Researcher: The target is a pentapeptide repeat-containing protein from Spirosoma, possibly a single domain of it: MHTFYLQTCDGDLIAEVSIAENSLTMAVQQAIDNNIDLSDADFQGKNLDSLLAAGAQLNRANFSQSSLVGADFSGAQLKDTSFAYADLTGAIFSNSSLNLLTDFTGSIMMNTIYETG

The starting nanobody, numbered sequentially along its chain: QVQLQESGGGLVQAGDSLRLSCTTSGSMSSFDSVGWFRQAPGEEREFGASINNDGITIYADSVKGRFTISRDNAKNTVYLQMNSLKAEDTAVYYCAAVRRSRSGYRSYTIYWGQGTQVTVSS

Structure prediction before any mutation:
Amino acid sequence: MHTFYLQTCDGDLIAEVSIAENSLTMAVQQAIDNNIDLSDADFQGKNLDSLLAAGAQLNRANFSQSSLVGADFSGAQLKDTSFAYADLTGAIFSNSSLNLLTDFTGSIMMNTIYETG
Amino acid sequence: QVQLQESGGGLVQAGDSLRLSCTTSGSMSSFDSVGWFRQAPGEEREFGASINNDGITIYADSVKGRFTISRDNAKNTVYLQMNSLKAEDTAVYYCAAVRRSRSGYRSYTIYWGQGTQVTVSS
Repeated sequence: MHTFYLQTCDGDLIAEVSIAENSLTMAVQQAIDNNIDLSDADFQGKNLDSLLAAGAQLNRANFSQSSLVGADFSGAQLKDTSFAYADLTGAIFSNSSLNLLTDFTGSIMMNTIYETG
Repeated sequence: QVQLQESGGGLVQAGDSLRLSCTTSGSMSSFDSVGWFRQAPGEEREFGASINNDGITIYADSVKGRFTISRDNAKNTVYLQMNSLKAEDTAVYYCAAVRRSRSGYRSYTIYWGQGTQVTVSS
């Protein structure tokens, strides 16, 4: 078993996730599947390729400098969320909740589905 | 000292088009994102559209397909082209710009224009 500690940007514990796989992506996936609110979560610089985050609560989360290749954020809450300098190749943002403060500065947007609605 | 000045508002008929302009007092590239909000009488100010320095655009569902945001860095101006206007588009339209600080995570300042009235009759 591998234990993952999901934390806010201020260092507060959101969830402790123990899974058989040594995969942060799978741990975050389990948290999302259990409807854990990941608002303010700190994922800076992490590898989260292929994350299935449809409908996830991720407002104000920090994905800056992360790898999110092929990640699915369809319908996710992403207000004030940072993707600055993230690799978003092939990522999907269909019907996600974005605002002026959602930050895509310097991100890689190859084949990214970006439009809301 | 940042100043945002909207122009191009007015009274139009349903189905008409209108183009709003927002001119910044400094270099447009000094803002991480620039965009438009609107506020109908008795409503909260709502996000409409934005464009960042990389040309990435975001649209609210209520305006997608009818409104187009663009910018002209040489003129320090951002535009909102509004097509197929409806009575529910009647609002004061505000230009907004975001400058992010590098001194902390999610440290930013939002600058607002004074607004321009758009009224869509019938």

Modeller: All structures and binding effects here are computed predictions, not measurements.

Researcher: Up, down or flat: predicted binding after I58L and R106T in the nanobody?

Modeller: Down. In the starting design, our reference, I58 in CDR2 rests against target L98, while R106 in CDR3 lies against target R60 and hydrogen-bonds to its backbone. The variant has no reliable pose, and either replacement could be responsible.

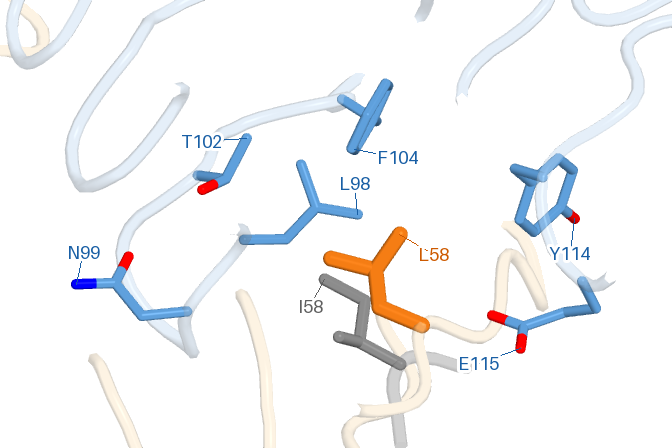
I58L near target L98, N99 and F104, with the old side chain gray, the new one orange and target residues blue. Here and below, any dashes link polar atoms that lie close in one sampled model; the text counts only contacts that most of the models share.

Researcher: Are Y105R and Y108R harmful or helpful?

Modeller: Very harmful, the predictions suggest. These CDR3 tyrosines cover separate patches: Y105 meets target C9 and N62, and Y108 meets target L101. Both rings give way to flexible, charged chains, and the nanobody cannot be placed with confidence.

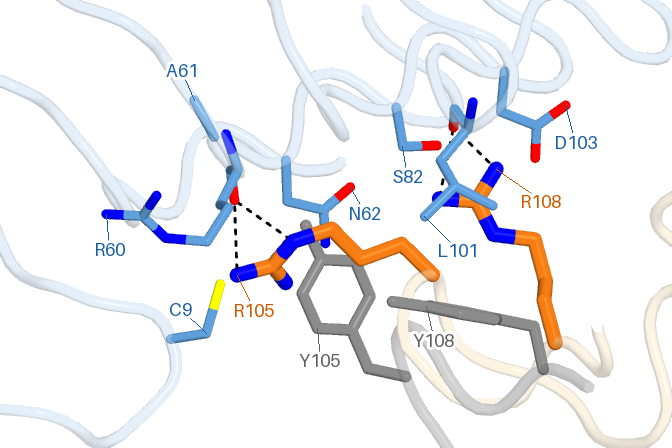
Y105R and Y108R with target C9, N62 and L101.

Researcher: Does the variant with R106G and Y108L retain less affinity than the reference?

Modeller: Yes, it is predicted to retain less. Glycine removes the side chain that meets target R60, and leucine changes the shape offered to target L101. With no trustworthy pose, their effects cannot be separated.

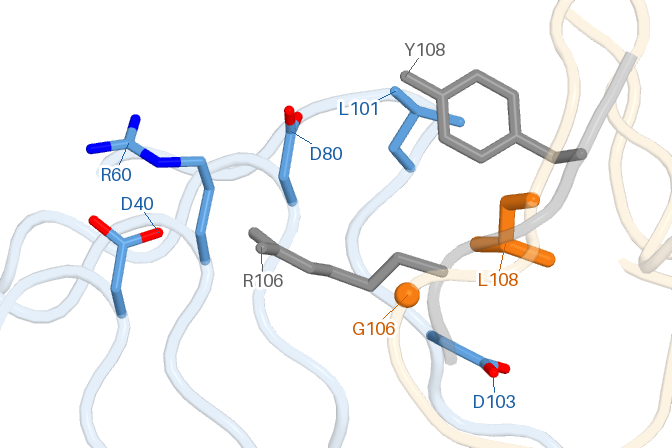
R106G and Y108L with target R60, D80 and L101.

Researcher: What consequence does Y108R have by itself?

Modeller: Predicted binding becomes much weaker, and the pose is uncertain. This replacement is damaging even with Y105 intact. Target L101 probably needs a broad, largely nonpolar partner, which a charged arginine supplies poorly.

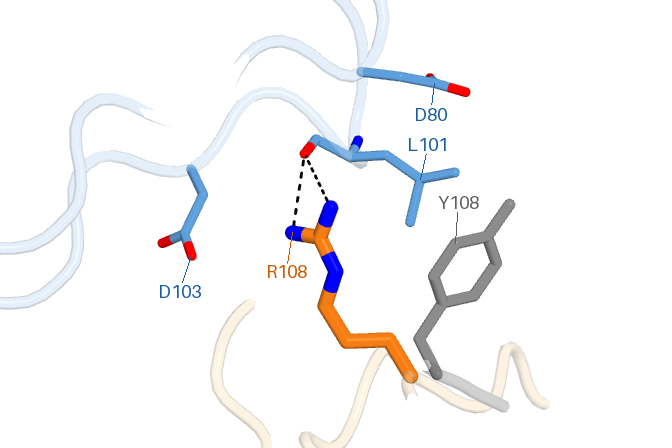
Y108R with target D80, L101 and D103.

Researcher: And binding after I58V: up, down or flat?

Modeller: Down, in the prediction. Valine is a methylene shorter than the isoleucine that touches target L98. No dependable pose emerges, so the contacts do not explain why such a small change matters.

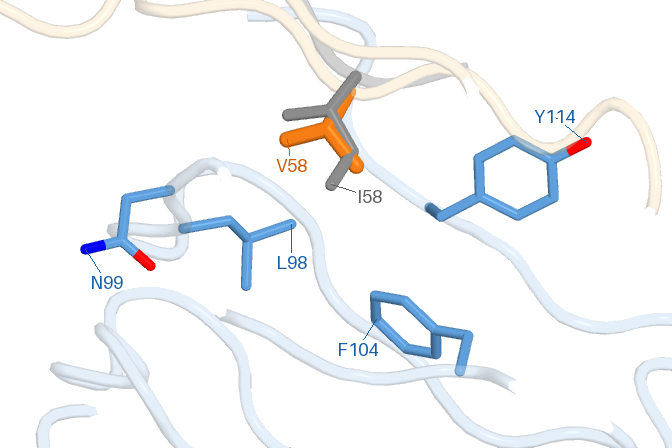
I58V with target L98, N99 and F104.

Researcher: Do A96L and Y108F harm or help?

Modeller: They are predicted to do great harm, leaving no credible pose. A96 in CDR3 only grazes target L100, and leucine may be too bulky there. Phenylalanine keeps the ring that meets target L101 but lacks the hydroxyl. Neither replacement can be singled out.

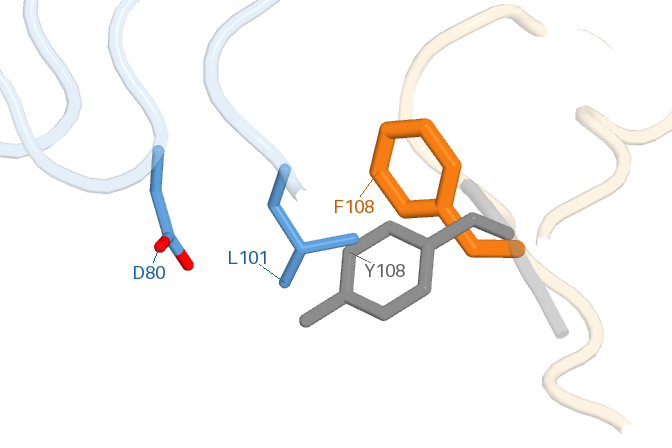
Y108F, laid onto the reference pose, with target D80 and L101.

Researcher: With S33A and R100H, does the nanobody retain less affinity?

Modeller: No, it is expected to hold more, and this variant becomes the reference. Position 33 in CDR1 just brushes target L100 before and after. In CDR3, R100 has a salt bridge to target D103 and a hydrogen bond to the backbone of target L101. Histidine gives up both and lies against those residues instead. The salt bridge seems dispensable, though the gain belongs to the pair.

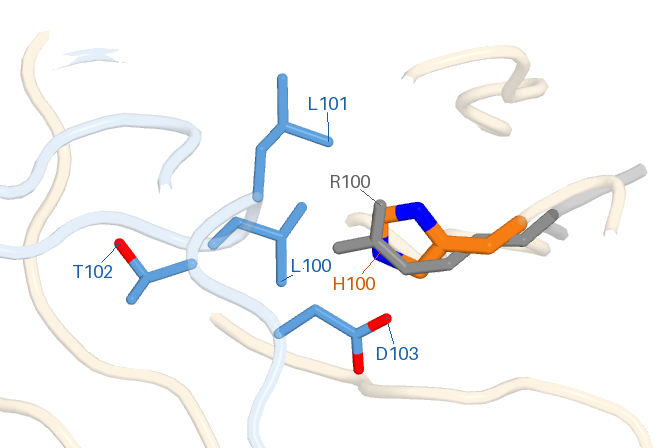
R100H with target L100, L101 and D103.

Researcher: What does H100F then do to binding?

Modeller: Binding becomes stronger in the model, so F100 is carried forward. It contacts target L101 and D103, as histidine does. With the partners unchanged, the likely advantage is a larger, less polar ring against the leucine.

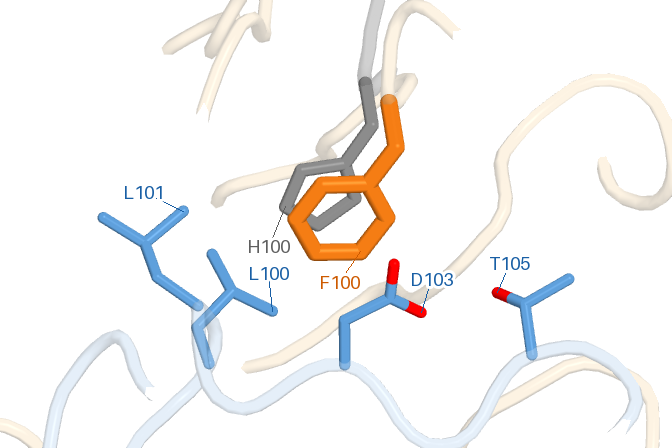
H100F with target L101, D103 and T105.

Researcher: Up, down or flat after I58A?

Modeller: Predicted binding goes up, and A58 joins the reference. By this stage I58 touches target L98, N99 and F104, and alanine keeps only L98 and N99. Its neighbour T57 gains a backbone-to-backbone hydrogen bond with target E115 and contact with target T116, while nanobody S50 bonds to the backbone of target L100. Elsewhere, Y105 loses hydrogen bonds to the backbone of target A61 and N62, and R106 loses a salt bridge to target D40.

Perhaps a very small side chain lets CDR2 settle closer. Leucine and valine may be too large for that, although they appear only in the starting background.

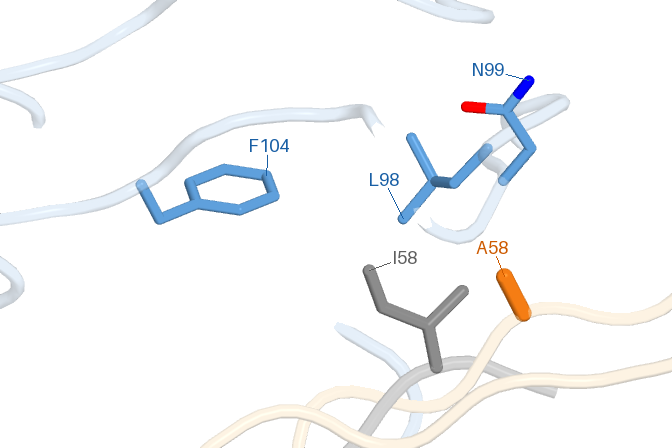
I58A with target L98, N99 and F104.

Researcher: Is the combination of I56V and R102P harmful or helpful?

Modeller: Helpful, according to the prediction, and both stay in the reference. In CDR2, V56 keeps the contacts of isoleucine with target F104 and Y114 but loses target M109. In CDR3, R102 hydrogen-bonds to target Y85, which proline hardly reaches. Lost contacts do not explain a gain. Proline might stiffen the loop usefully, but its effect is not isolated.

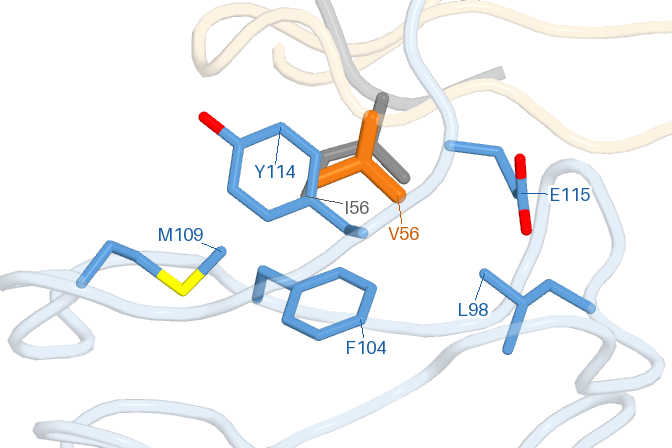
I56V with target F104, M109 and Y114.

Researcher: Does a variant carrying G55A and A96V retain less affinity?

Modeller: Yes, far less is predicted, and its placement is unreliable. G55 in CDR2 skims target Y114 through G117, and A96 skims target L100. Alanine may restrict a turn that needs glycine, or valine may crowd position 96. Both variants that enlarge A96 fare badly, but each carries another replacement.

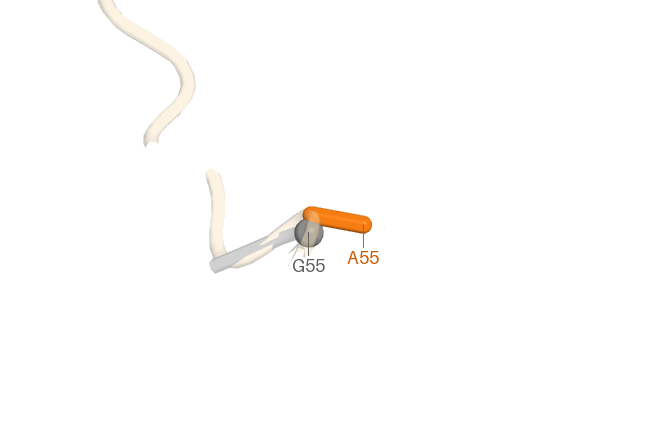
G55A, laid onto the reference pose, with no target residue close enough to be drawn.

Researcher: What consequence does F100Y have?

Modeller: Modelled binding becomes weaker. Tyrosine still lies against target L101 and D103, and even adds hydrogen bonds to the backbone of target L100 and L101. These may not repay the cost of taking a hydroxyl out of water, which would fit phenylalanine also outperforming the more polar histidine.

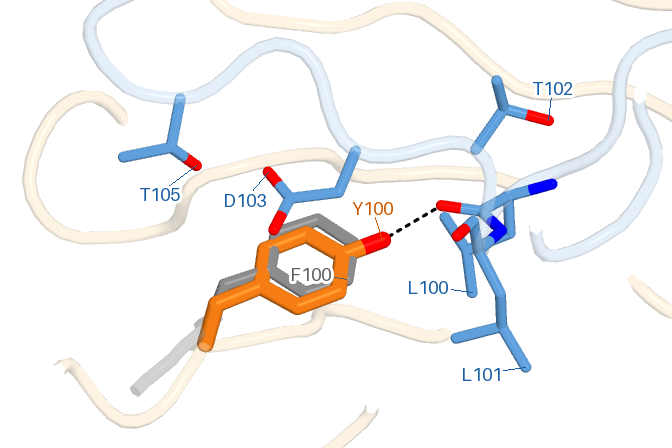
F100Y with target L100, L101 and D103.

Researcher: Is binding up, down or flat with S50I?

Modeller: Sharply down, as computed. S50 in CDR2 sits against target L100. Isoleucine reaches target N99 as well, and T57 gains a hydrogen bond to the backbone of target T116. However, framework F47 loses target L100, V56 loses target F104, and A58 loses target N99. The extra bulk seems to push the surrounding residues off their partners.

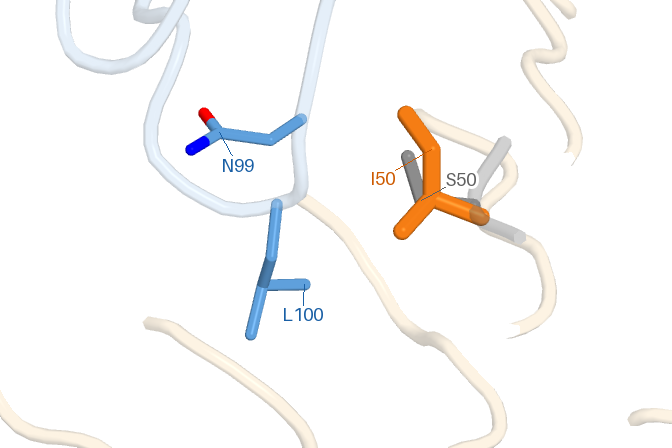
S50I with target N99 and L100.

Researcher: Are S50Q and Y59K harmful or helpful together?

Modeller: Harmful, going by the prediction. Glutamine touches target N99 and L100, and nanobody F47, V56 and A58 lose the same contacts as with isoleucine. Y59 in CDR2 scarcely meets target L98, whereas lysine hydrogen-bonds to the backbone of target G117, which nanobody T57, T68 and I69 now also engage. The repeated losses suggest crowding at position 50, though Y59K may contribute.

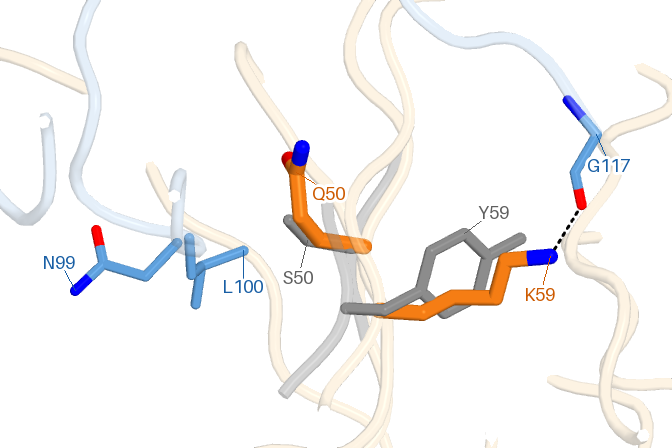
S50Q and Y59K with target N99, L100 and G117.

Researcher: Do V98A and R106S leave less affinity than the reference has?

Modeller: Yes, much less is expected. V98 in CDR3 presses on target L100. R106 lies along target R60, despite their like charges, and in this reference forms a salt bridge with target D80. Shortening both side chains probably weakens both patches, but no convincing pose remains to show it.

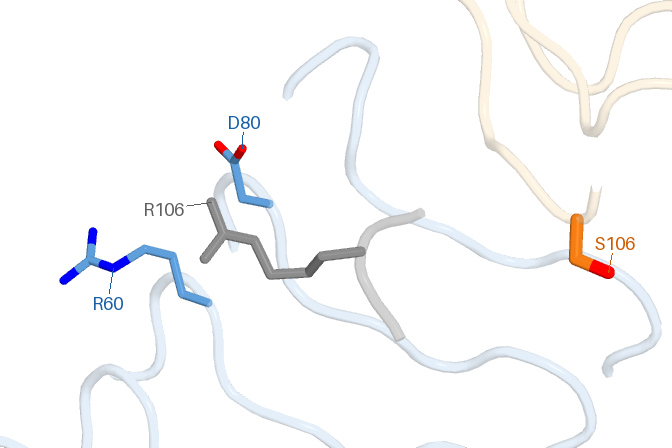
R106S, laid onto the reference pose, with target R60 and D80.

Researcher: What happens to binding with Y105Q?

Modeller: It becomes weaker in the prediction. Y105 nestles against target C9, N62 and S82 and hydrogen-bonds to the backbone of target R60. Glutamine makes no lasting contact. R106 now bonds to that backbone but no longer rests against R60. Hydrogen-bonding ability alone seems a poor substitute for the ring.

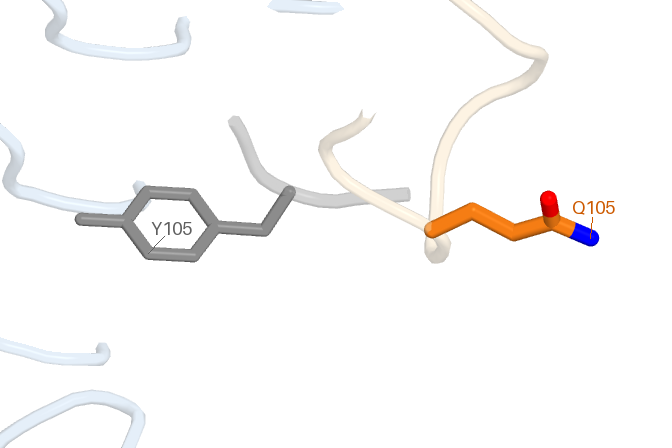
Y105Q, with the old binder laid onto the new pose and no target residue close enough to be drawn.

Researcher: Up, down or flat for Y105T with I110F?

Modeller: The prediction is far down. Like glutamine, threonine fails to hold the tyrosine's patch, and R106 again bonds to the backbone of target R60. I110 in CDR3 touches target L101, and phenylalanine extends to target L100 too. That wider contact does not rescue the variant, and may itself cause crowding.

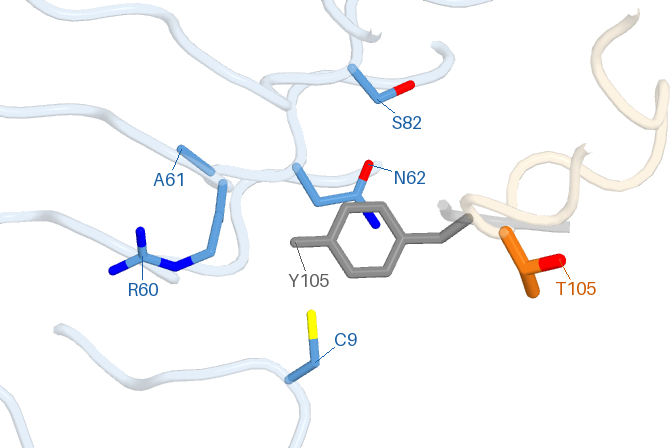
Y105T with target C9, R60, N62 and S82.

Researcher: Are Y108V and I110A harmful or helpful?

Modeller: Severely harmful, as modelled. Y108 and I110 both lean on target L101. Shrinking them together probably leaves that leucine poorly covered, although the pose is too uncertain to confirm this.

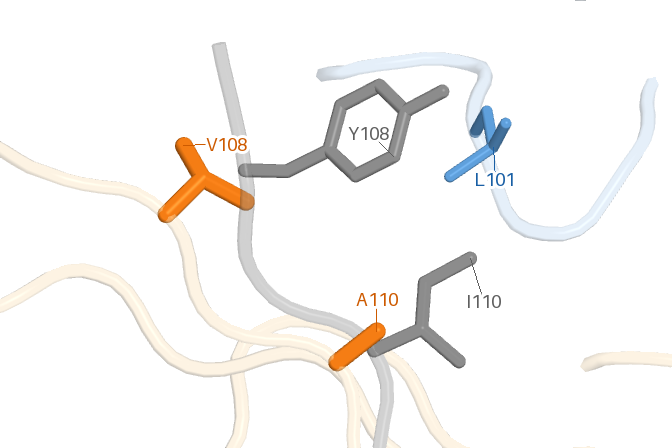
Y108V and I110A, laid onto the reference pose, with target L101.

Researcher: Does the R106L variant retain less affinity?

Modeller: Yes, it is predicted to retain far less. The contact with target R60 and the salt bridge to target D80 disappear, and the nanobody adopts a different pose. Leucine lies against target F93, F104, M109, T112 and Y114, with a backbone hydrogen bond to T112. Arginine probably helps fix the orientation, so relieving its repulsion with R60 is a poor trade.

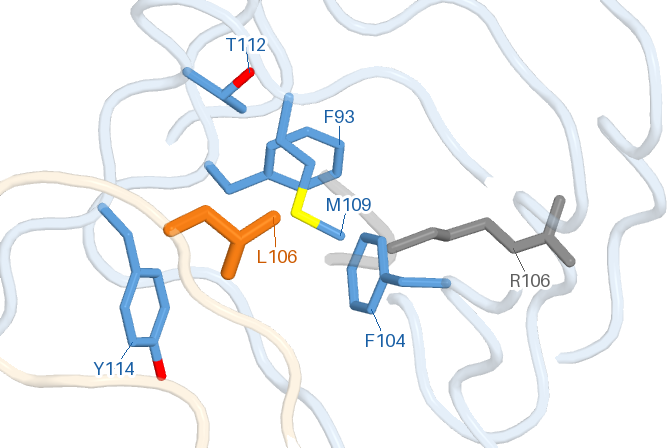
R106L, with the old binder laid onto the new pose, beside target F93, F104, M109, T112 and Y114.

Researcher: Which design comes out best overall?

Modeller: The one carrying S33A, I56V, I58A, R100F and R102P. It is predicted to bind far better than the start, with a confidently modelled interface.

Its sequence is: QVQLQESGGGLVQAGDSLRLSCTTSGSMSSFDAVGWFRQAPGEEREFGASINNDGVTAYADSVKGRFTISRDNAKNTVYLQMNSLKAEDTAVYYCAAVRFSPSGYRSYTIYWGQGTQVTVSS

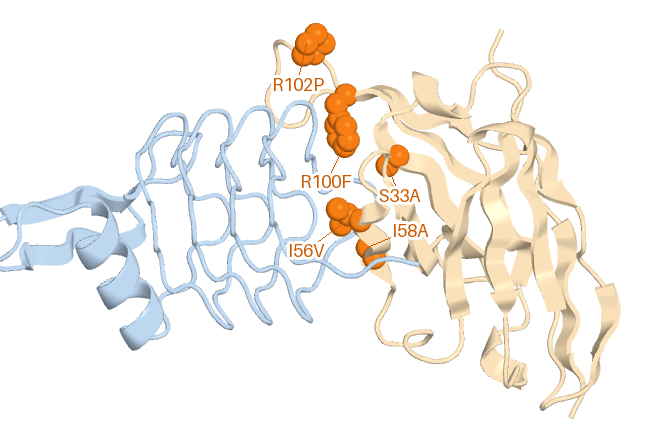
The whole final complex, with the target pale blue, the nanobody pale orange and side chains that differ from the start as orange spheres.

Researcher: What does this target want from a binder?

Modeller: The predictions favor a close, largely nonpolar fit around its loop residues L100 and L101. Nanobody F37, F47, S50 and V98 surround the first, and F100, Y108 and I110 cover the second. At position 100, phenylalanine is preferred to histidine or tyrosine, and no salt bridge to target D103 seems necessary.

In CDR2 they favor small side chains: serine at 50, alanine at 58 against target L98 and N99, and, less certainly, valine at 56 against target F104 and Y114. Alongside these, T57 pairs with the backbone of target E115. In CDR3 they favor the Y105 ring against target C9, N62 and S82, and the long, positive R106 reaching target D80.

They argue against bulk at nanobody position 50, arginine at 108, and giving up Y105 or R106. Enlarging G55 or A96 and shrinking V98 or I110 also look risky, though that evidence comes only from paired replacements.